User: The target is the EfeO-type cupredoxin-like domain-containing protein from Intrasporangiaceae.

Target sequence: MPAPATVDLAVGEQLTLVVTSDHDDELHLHGFDVEDKLKAGVPTTVTVTGKDPGIYEVETHEPPLRLLKIAVR

Starting nanobody, numbered sequentially: QVQLQESGGGLVQAGGSLRLSCAASGTSLKYNKVGWYRQAPGKERELVAGIYRGDEIEYADSVKGRFTISRDNAKNTVYLQMNSLKPEDTAVYYCAVIIPDPGVPIKIYFYWGQGTQVTVSS

Structure prediction before any mutation:
Amino acid sequence: MPAPATVDLAVGEQLTLVVTSDHDDELHLHGFDVEDKLKAGVPTTVTVTGKDPGIYEVETHEPPLRLLKIAVR
Amino acid sequence: QVQLQESGGGLVQAGGSLRLSCAASGTSLKYNKVGWYRQAPGKERELVAGIYRGDEIEYADSVKGRFTISRDNAKNTVYLQMNSLKPEDTAVYYCAVIIPDPGVPIKIYFYWGQGTQVTVSS
């Protein structure tokens, strides 16, 4: 089943992402001040909690790739 | 193991055409977000065209009307037909697949091909 383009996250709710890349990169979760390095082939686990309502991008930097959006409400 | 193999690049005169192929193994491209990206020397890699589940398609403004992305599910292959090529299209072209696995936790895998060179001479 395909994943949604936007994931809902309630204020106070926790969301966990596990991101795996086939190359070194950097993961950025806007609105959560999370920037983690990705190593090729190594799962990277990121956990965030909804705080401020809004829609935030989850993306990589090398190269830029938009993975999904998080809608906090 | 997921692998992506690009082919079809080469040298072509301005105004010419090329068809790129991205063949996948280890995953089905039918249900995943698949895209063509390009990187010119000294520039950042940029999206050229993407094809999504249900054949939803996106193009960069710079290639609209000239490039066509398509998918052959029986061959597990995504194509990029590039017409009316310009010197500005010169780049290494990469395919990439984003494989989301919904659940708790949400898992996201993404893979890149090795790239294929396209050179458009004036």

Model: All structures and binding effects here are computed estimates, untested by experiment.

User: What does Tyr111Ser do in the binder's CDR3?

Model: Predicted binding is about unchanged, so the starting design remains the parent. Tyr111 rests against target Asp22. The serine design has no reliable pose, but the tie suggests that the ring is dispensable.

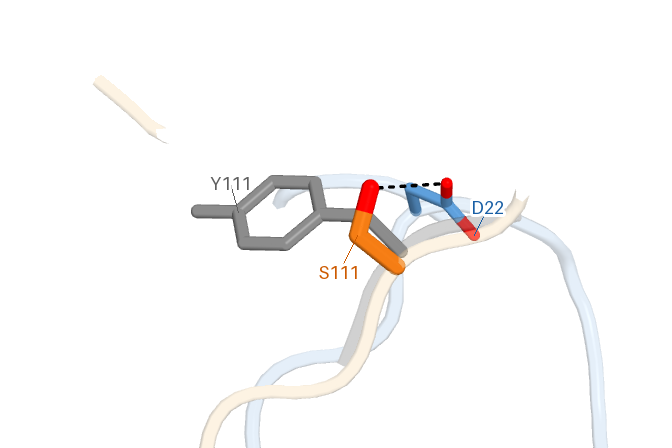
Tyr111Ser near Asp22, with the old side chain gray, the new one orange and target residues blue. Dashes in these pictures mark polar contacts in a single prediction; the description keeps to bonds found in a majority of the models.

User: What about Ile98Tyr with Tyr111His, both in CDR3?

Model: The pair is predicted to bind worse and is dropped. Ile98 normally meets target Leu65 and Leu67, where tyrosine may be too bulky. However, the new contacts are uncertain, and neither replacement can be blamed alone.

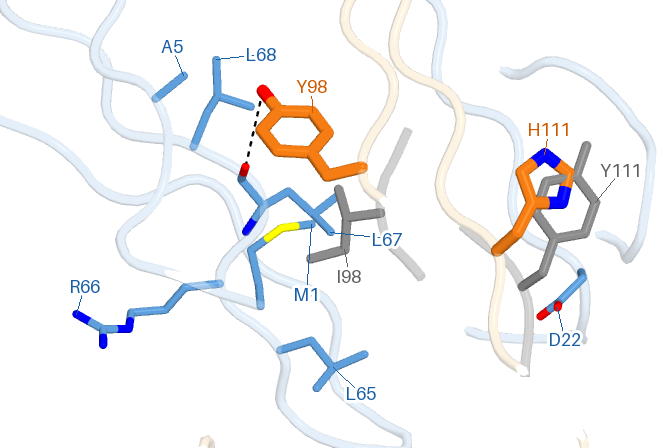
Ile98Tyr and Tyr111His with target Asp22, Leu65 and Leu67.

User: And Tyr111Asp?

Model: It is also predicted to bind worse, so Tyr111 stays. The pose is uncertain, but a negative charge beside target Asp22 could cause repulsion that neutral serine avoids.

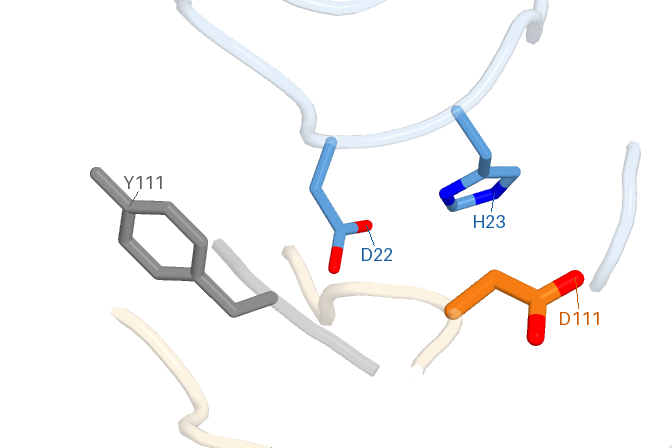
Tyr111Asp overlaid on the parent's pose, with target Asp22 and His23.

User: How does Pro105Ile fare in CDR3?

Model: Predicted binding is worse, and the parent stands. Pro105 lies against Thr16 and Val18 on a target strand. Isoleucine yields no dependable pose, leaving the cause unclear.

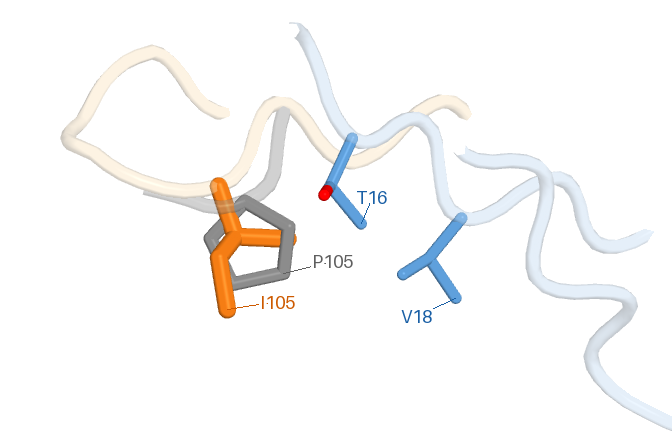
Pro105Ile with target Thr16 and Val18.

User: What happens with Lys33Tyr in CDR1?

Model: This design is predicted to bind far better and becomes the parent. Lysine only grazes target Arg66, whereas tyrosine sits against Ala3 and Pro4, although binder Ile108 loses target Leu67. The new packing may help, as may removing a positive charge near arginine.

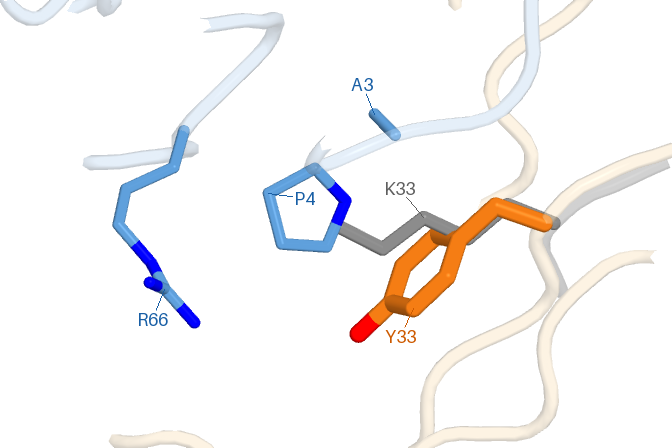
Lys33Tyr with target Ala3, Pro4 and Arg66.

User: And Tyr33Pro at the same position?

Model: It is predicted to bind better still, so proline carries forward. The contacts do not explain this: Pro33 makes no consistent target contact, and binder Tyr52 loses target Pro4. Proline might favor a useful loop shape, and like tyrosine it avoids lysine's charge.

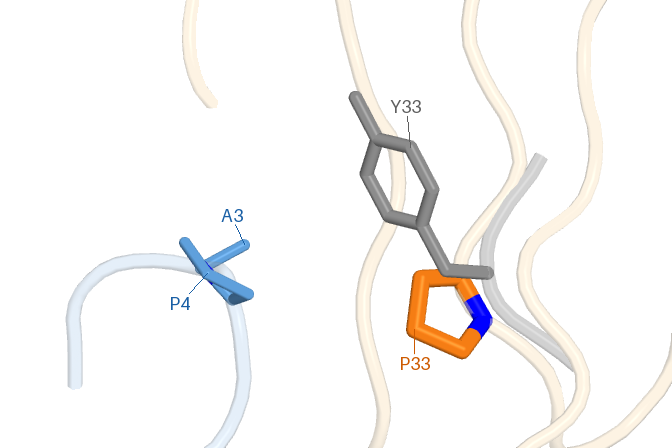
Tyr33Pro with target Ala3 and Pro4.

User: What does Tyr52Val do in CDR2?

Model: The design is predicted to bind worse, so Tyr52 remains. Tyrosine contacts target Ala3, and valine touches both Pro2 and Ala3. That extra neighbor does not explain the decline, though a broad ring may cover this end of the target more effectively.

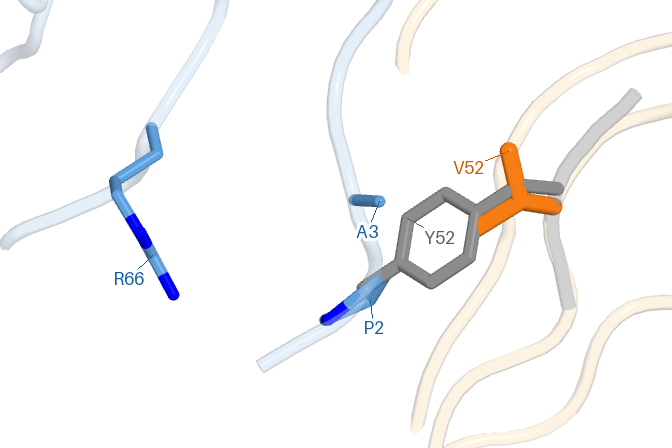
Tyr52Val with target Pro2, Ala3 and Arg66.

User: How about Tyr109Pro in CDR3?

Model: This one is predicted to bind far worse and is discarded. Tyrosine leans on target Thr20, which proline only brushes, though binder Ile108 gains target Val19. The flanking Ile108 and Phe110 form backbone hydrogen bonds with the target, and proline may strain this strand-like pairing.

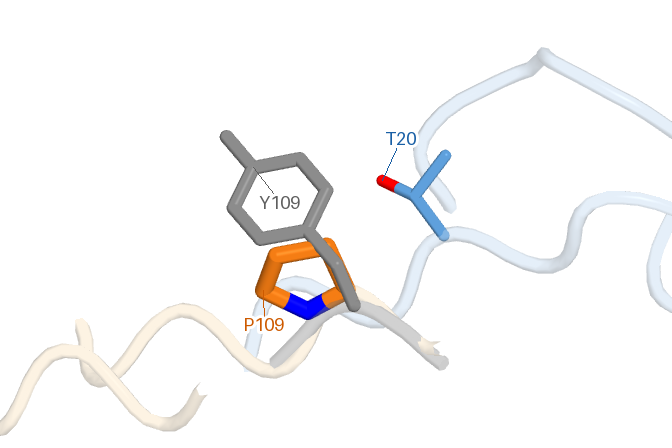
Tyr109Pro with target Thr20.

User: What about Ile106Ser in the same loop?

Model: Predicted binding is far worse, so Ile106 stays. It nestles against target Val7, Leu15 and Leu17 while its backbone hydrogen-bonds to Thr16 and Val18. The serine design cannot be placed confidently, but a small polar side chain probably leaves that hydrophobic patch unfilled.

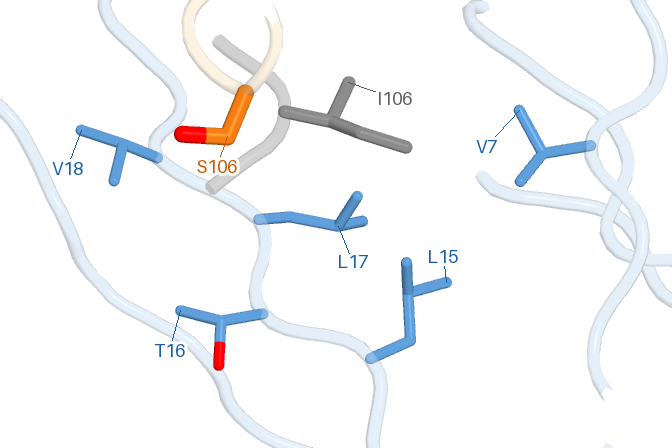
Ile106Ser overlaid on the parent's pose, with target Val7, Leu15 and Leu17.

User: And Phe110Met, further along CDR3?

Model: It is predicted to bind far worse, leaving the parent unchanged. Phenylalanine fills a site formed by target Val19, Thr20, Ser21, Leu38, Thr60, Leu65 and Leu67. Methionine keeps the backbone hydrogen bonds to Thr20 and Asp22 but loses packing against Val19, Thr20 and Leu38. The site seems to need the ring's breadth.

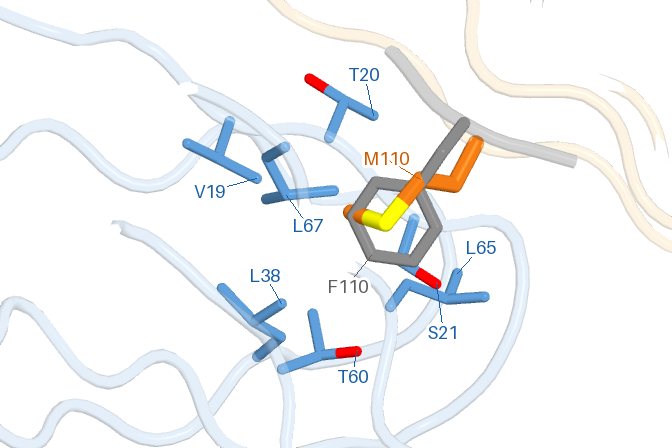
Phe110Met with target Val19, Leu38, Thr60, Leu65 and Leu67.

User: What comes of Ile108Asn in CDR3?

Model: The design is predicted to bind far worse and is set aside. Ile108 contacts target Leu67 and Leu68, with backbone hydrogen bonds to Val18 and Thr20. Asparagine has no trustworthy pose, but its polar amide would likely suit those leucines poorly.

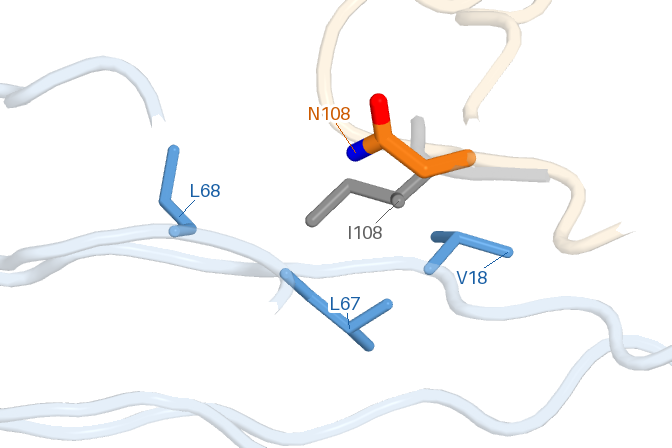
Ile108Asn overlaid on the parent's pose, with target Val18, Leu67 and Leu68.

User: How does Pro100Ile do, earlier in CDR3?

Model: It is predicted to bind better and becomes the parent. Proline has no lasting target contact, while isoleucine lightly touches Ala5, Leu67 and Leu68. Binder Tyr52 also gains target Pro2 and Pro4, and binder Glu58 gains Pro2, so the benefit may be partly indirect.

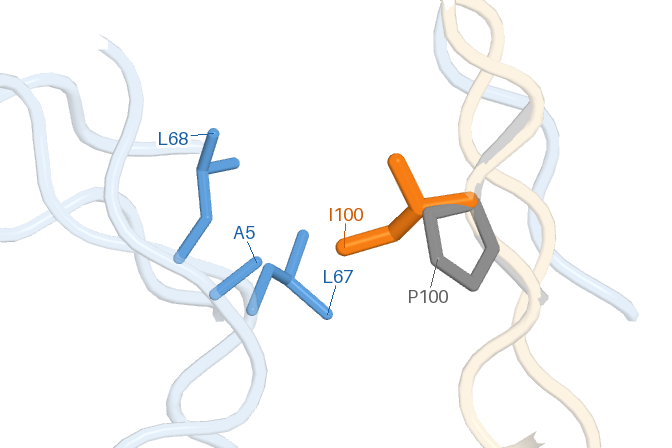
Pro100Ile with target Ala5, Leu67 and Leu68.

User: What about Ile108Trp?

Model: Binding is predicted to be far worse, so isoleucine stays. Tryptophan keeps the backbone hydrogen bonds and this parent's contacts with target Leu17 and Val19, adding Val58, Leu68 and Ile70. However, the binder shifts, and its Tyr52, Glu56 and Glu58 lose contacts at the target's N-terminus. The large ring appears to fit only by displacing the binder.

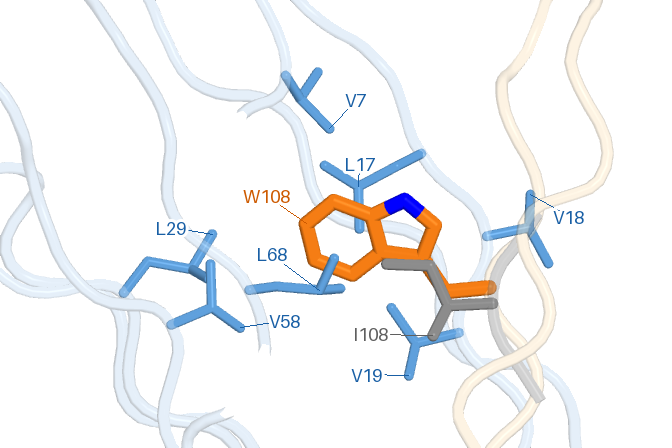
Ile108Trp with target Leu17, Val19, Val58 and Leu68.

User: And Pro102Glu together with Pro105Val in CDR3?

Model: The pair is predicted to bind better, and both carry forward. Pro102 has no steady contact, while glutamate just reaches target Val7. Valine keeps proline's contacts with Thr16 and Val18. Binder Arg53 gains target Ala5, and binder Glu58 loses Met1. The loop may settle differently, but neither replacement can be credited alone.

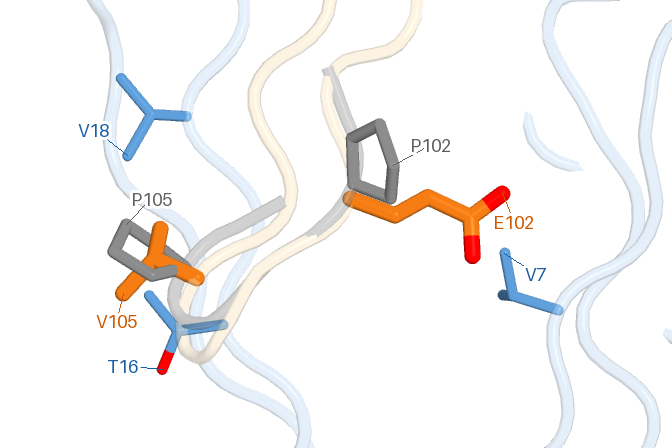
Pro102Glu and Pro105Val with target Val7, Thr16 and Val18.

User: What does Ile108Phe do?

Model: It is predicted to bind far worse, and the parent is kept. Isoleucine here contacts target Val19 and retains its backbone hydrogen bonds, whereas the phenylalanine pose is unresolved. Together with asparagine and tryptophan, this suggests a site for a compact hydrophobic side chain.

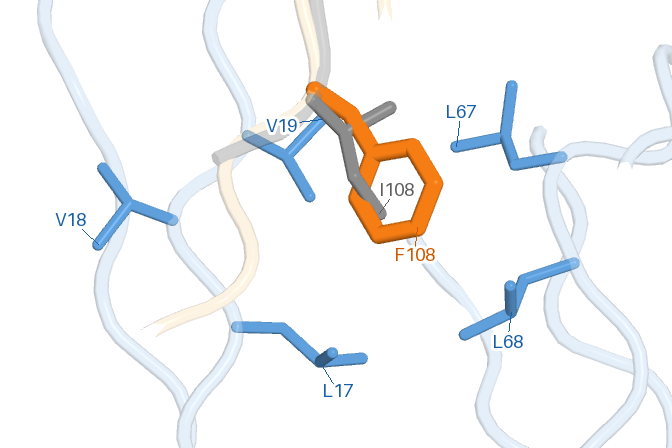
Ile108Phe with target Leu17, Val18, Val19, Leu67 and Leu68.

User: And Phe110Leu?

Model: This design is predicted to bind far worse, so Phe110 remains. Leucine keeps the backbone hydrogen bond to target Thr20 and adds one to Asp22, but loses Val19, Leu38 and Thr60. Elsewhere, contacts form with target Met1 and Leu67, while binder Pro33, Tyr52 and Arg53 lose target Pro4 or Ala5. Like methionine, leucine seems to underfill the site.

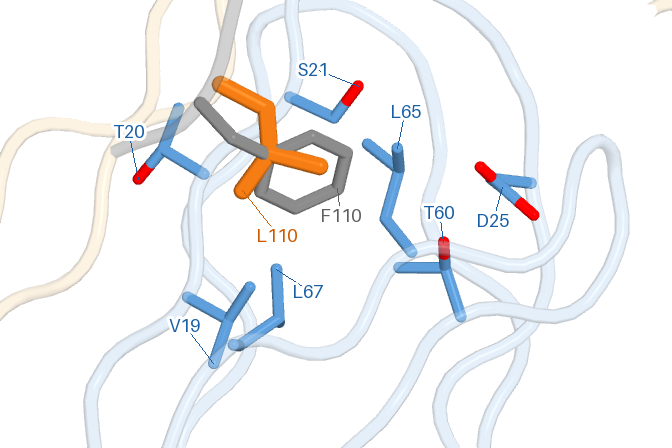
Phe110Leu with target Val19, Thr60, Leu65 and Leu67.

User: Which design is best overall?

Model: The one carrying Lys33Pro, Pro100Ile, Pro102Glu and Pro105Val. It is predicted to bind far better than the start, with a confidently modeled interface.

Its sequence: QVQLQESGGGLVQAGGSLRLSCAASGTSLKYNPVGWYRQAPGKERELVAGIYRGDEIEYADSVKGRFTISRDNAKNTVYLQMNSLKPEDTAVYYCAVIIIDEGVVIKIYFYWGQGTQVTVSS

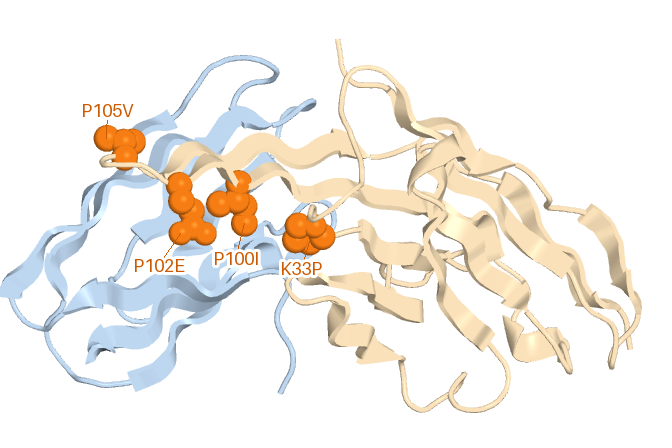
The final complex, with the target pale blue, the binder pale orange and changed side chains as orange spheres.

User: What does this target want from a binder?

Model: The predictions favor a CDR3 whose backbone pairs with target Thr16, Val18 and Thr20. It carries compact hydrophobic isoleucines at 106 and 108, tyrosine at 109, and a phenylalanine at 110 that reaches target Val19 and Leu38.

Around that core, binder Ile98, Tyr37 and Trp112 cover target Leu65. Binder Pro33, Tyr52 and Arg53 hold the target's N-terminal stretch, and binder Glu58 forms a salt bridge with target Arg66. The predictions also favor isoleucine at 100, and Glu102 with Val105 as a pair.

They argue against lysine at 33, valine at 52, small polar residues at 106 or 108, aromatic rings at 108, proline at 109, methionine or leucine at 110, and aspartate at 111 beside target Asp22.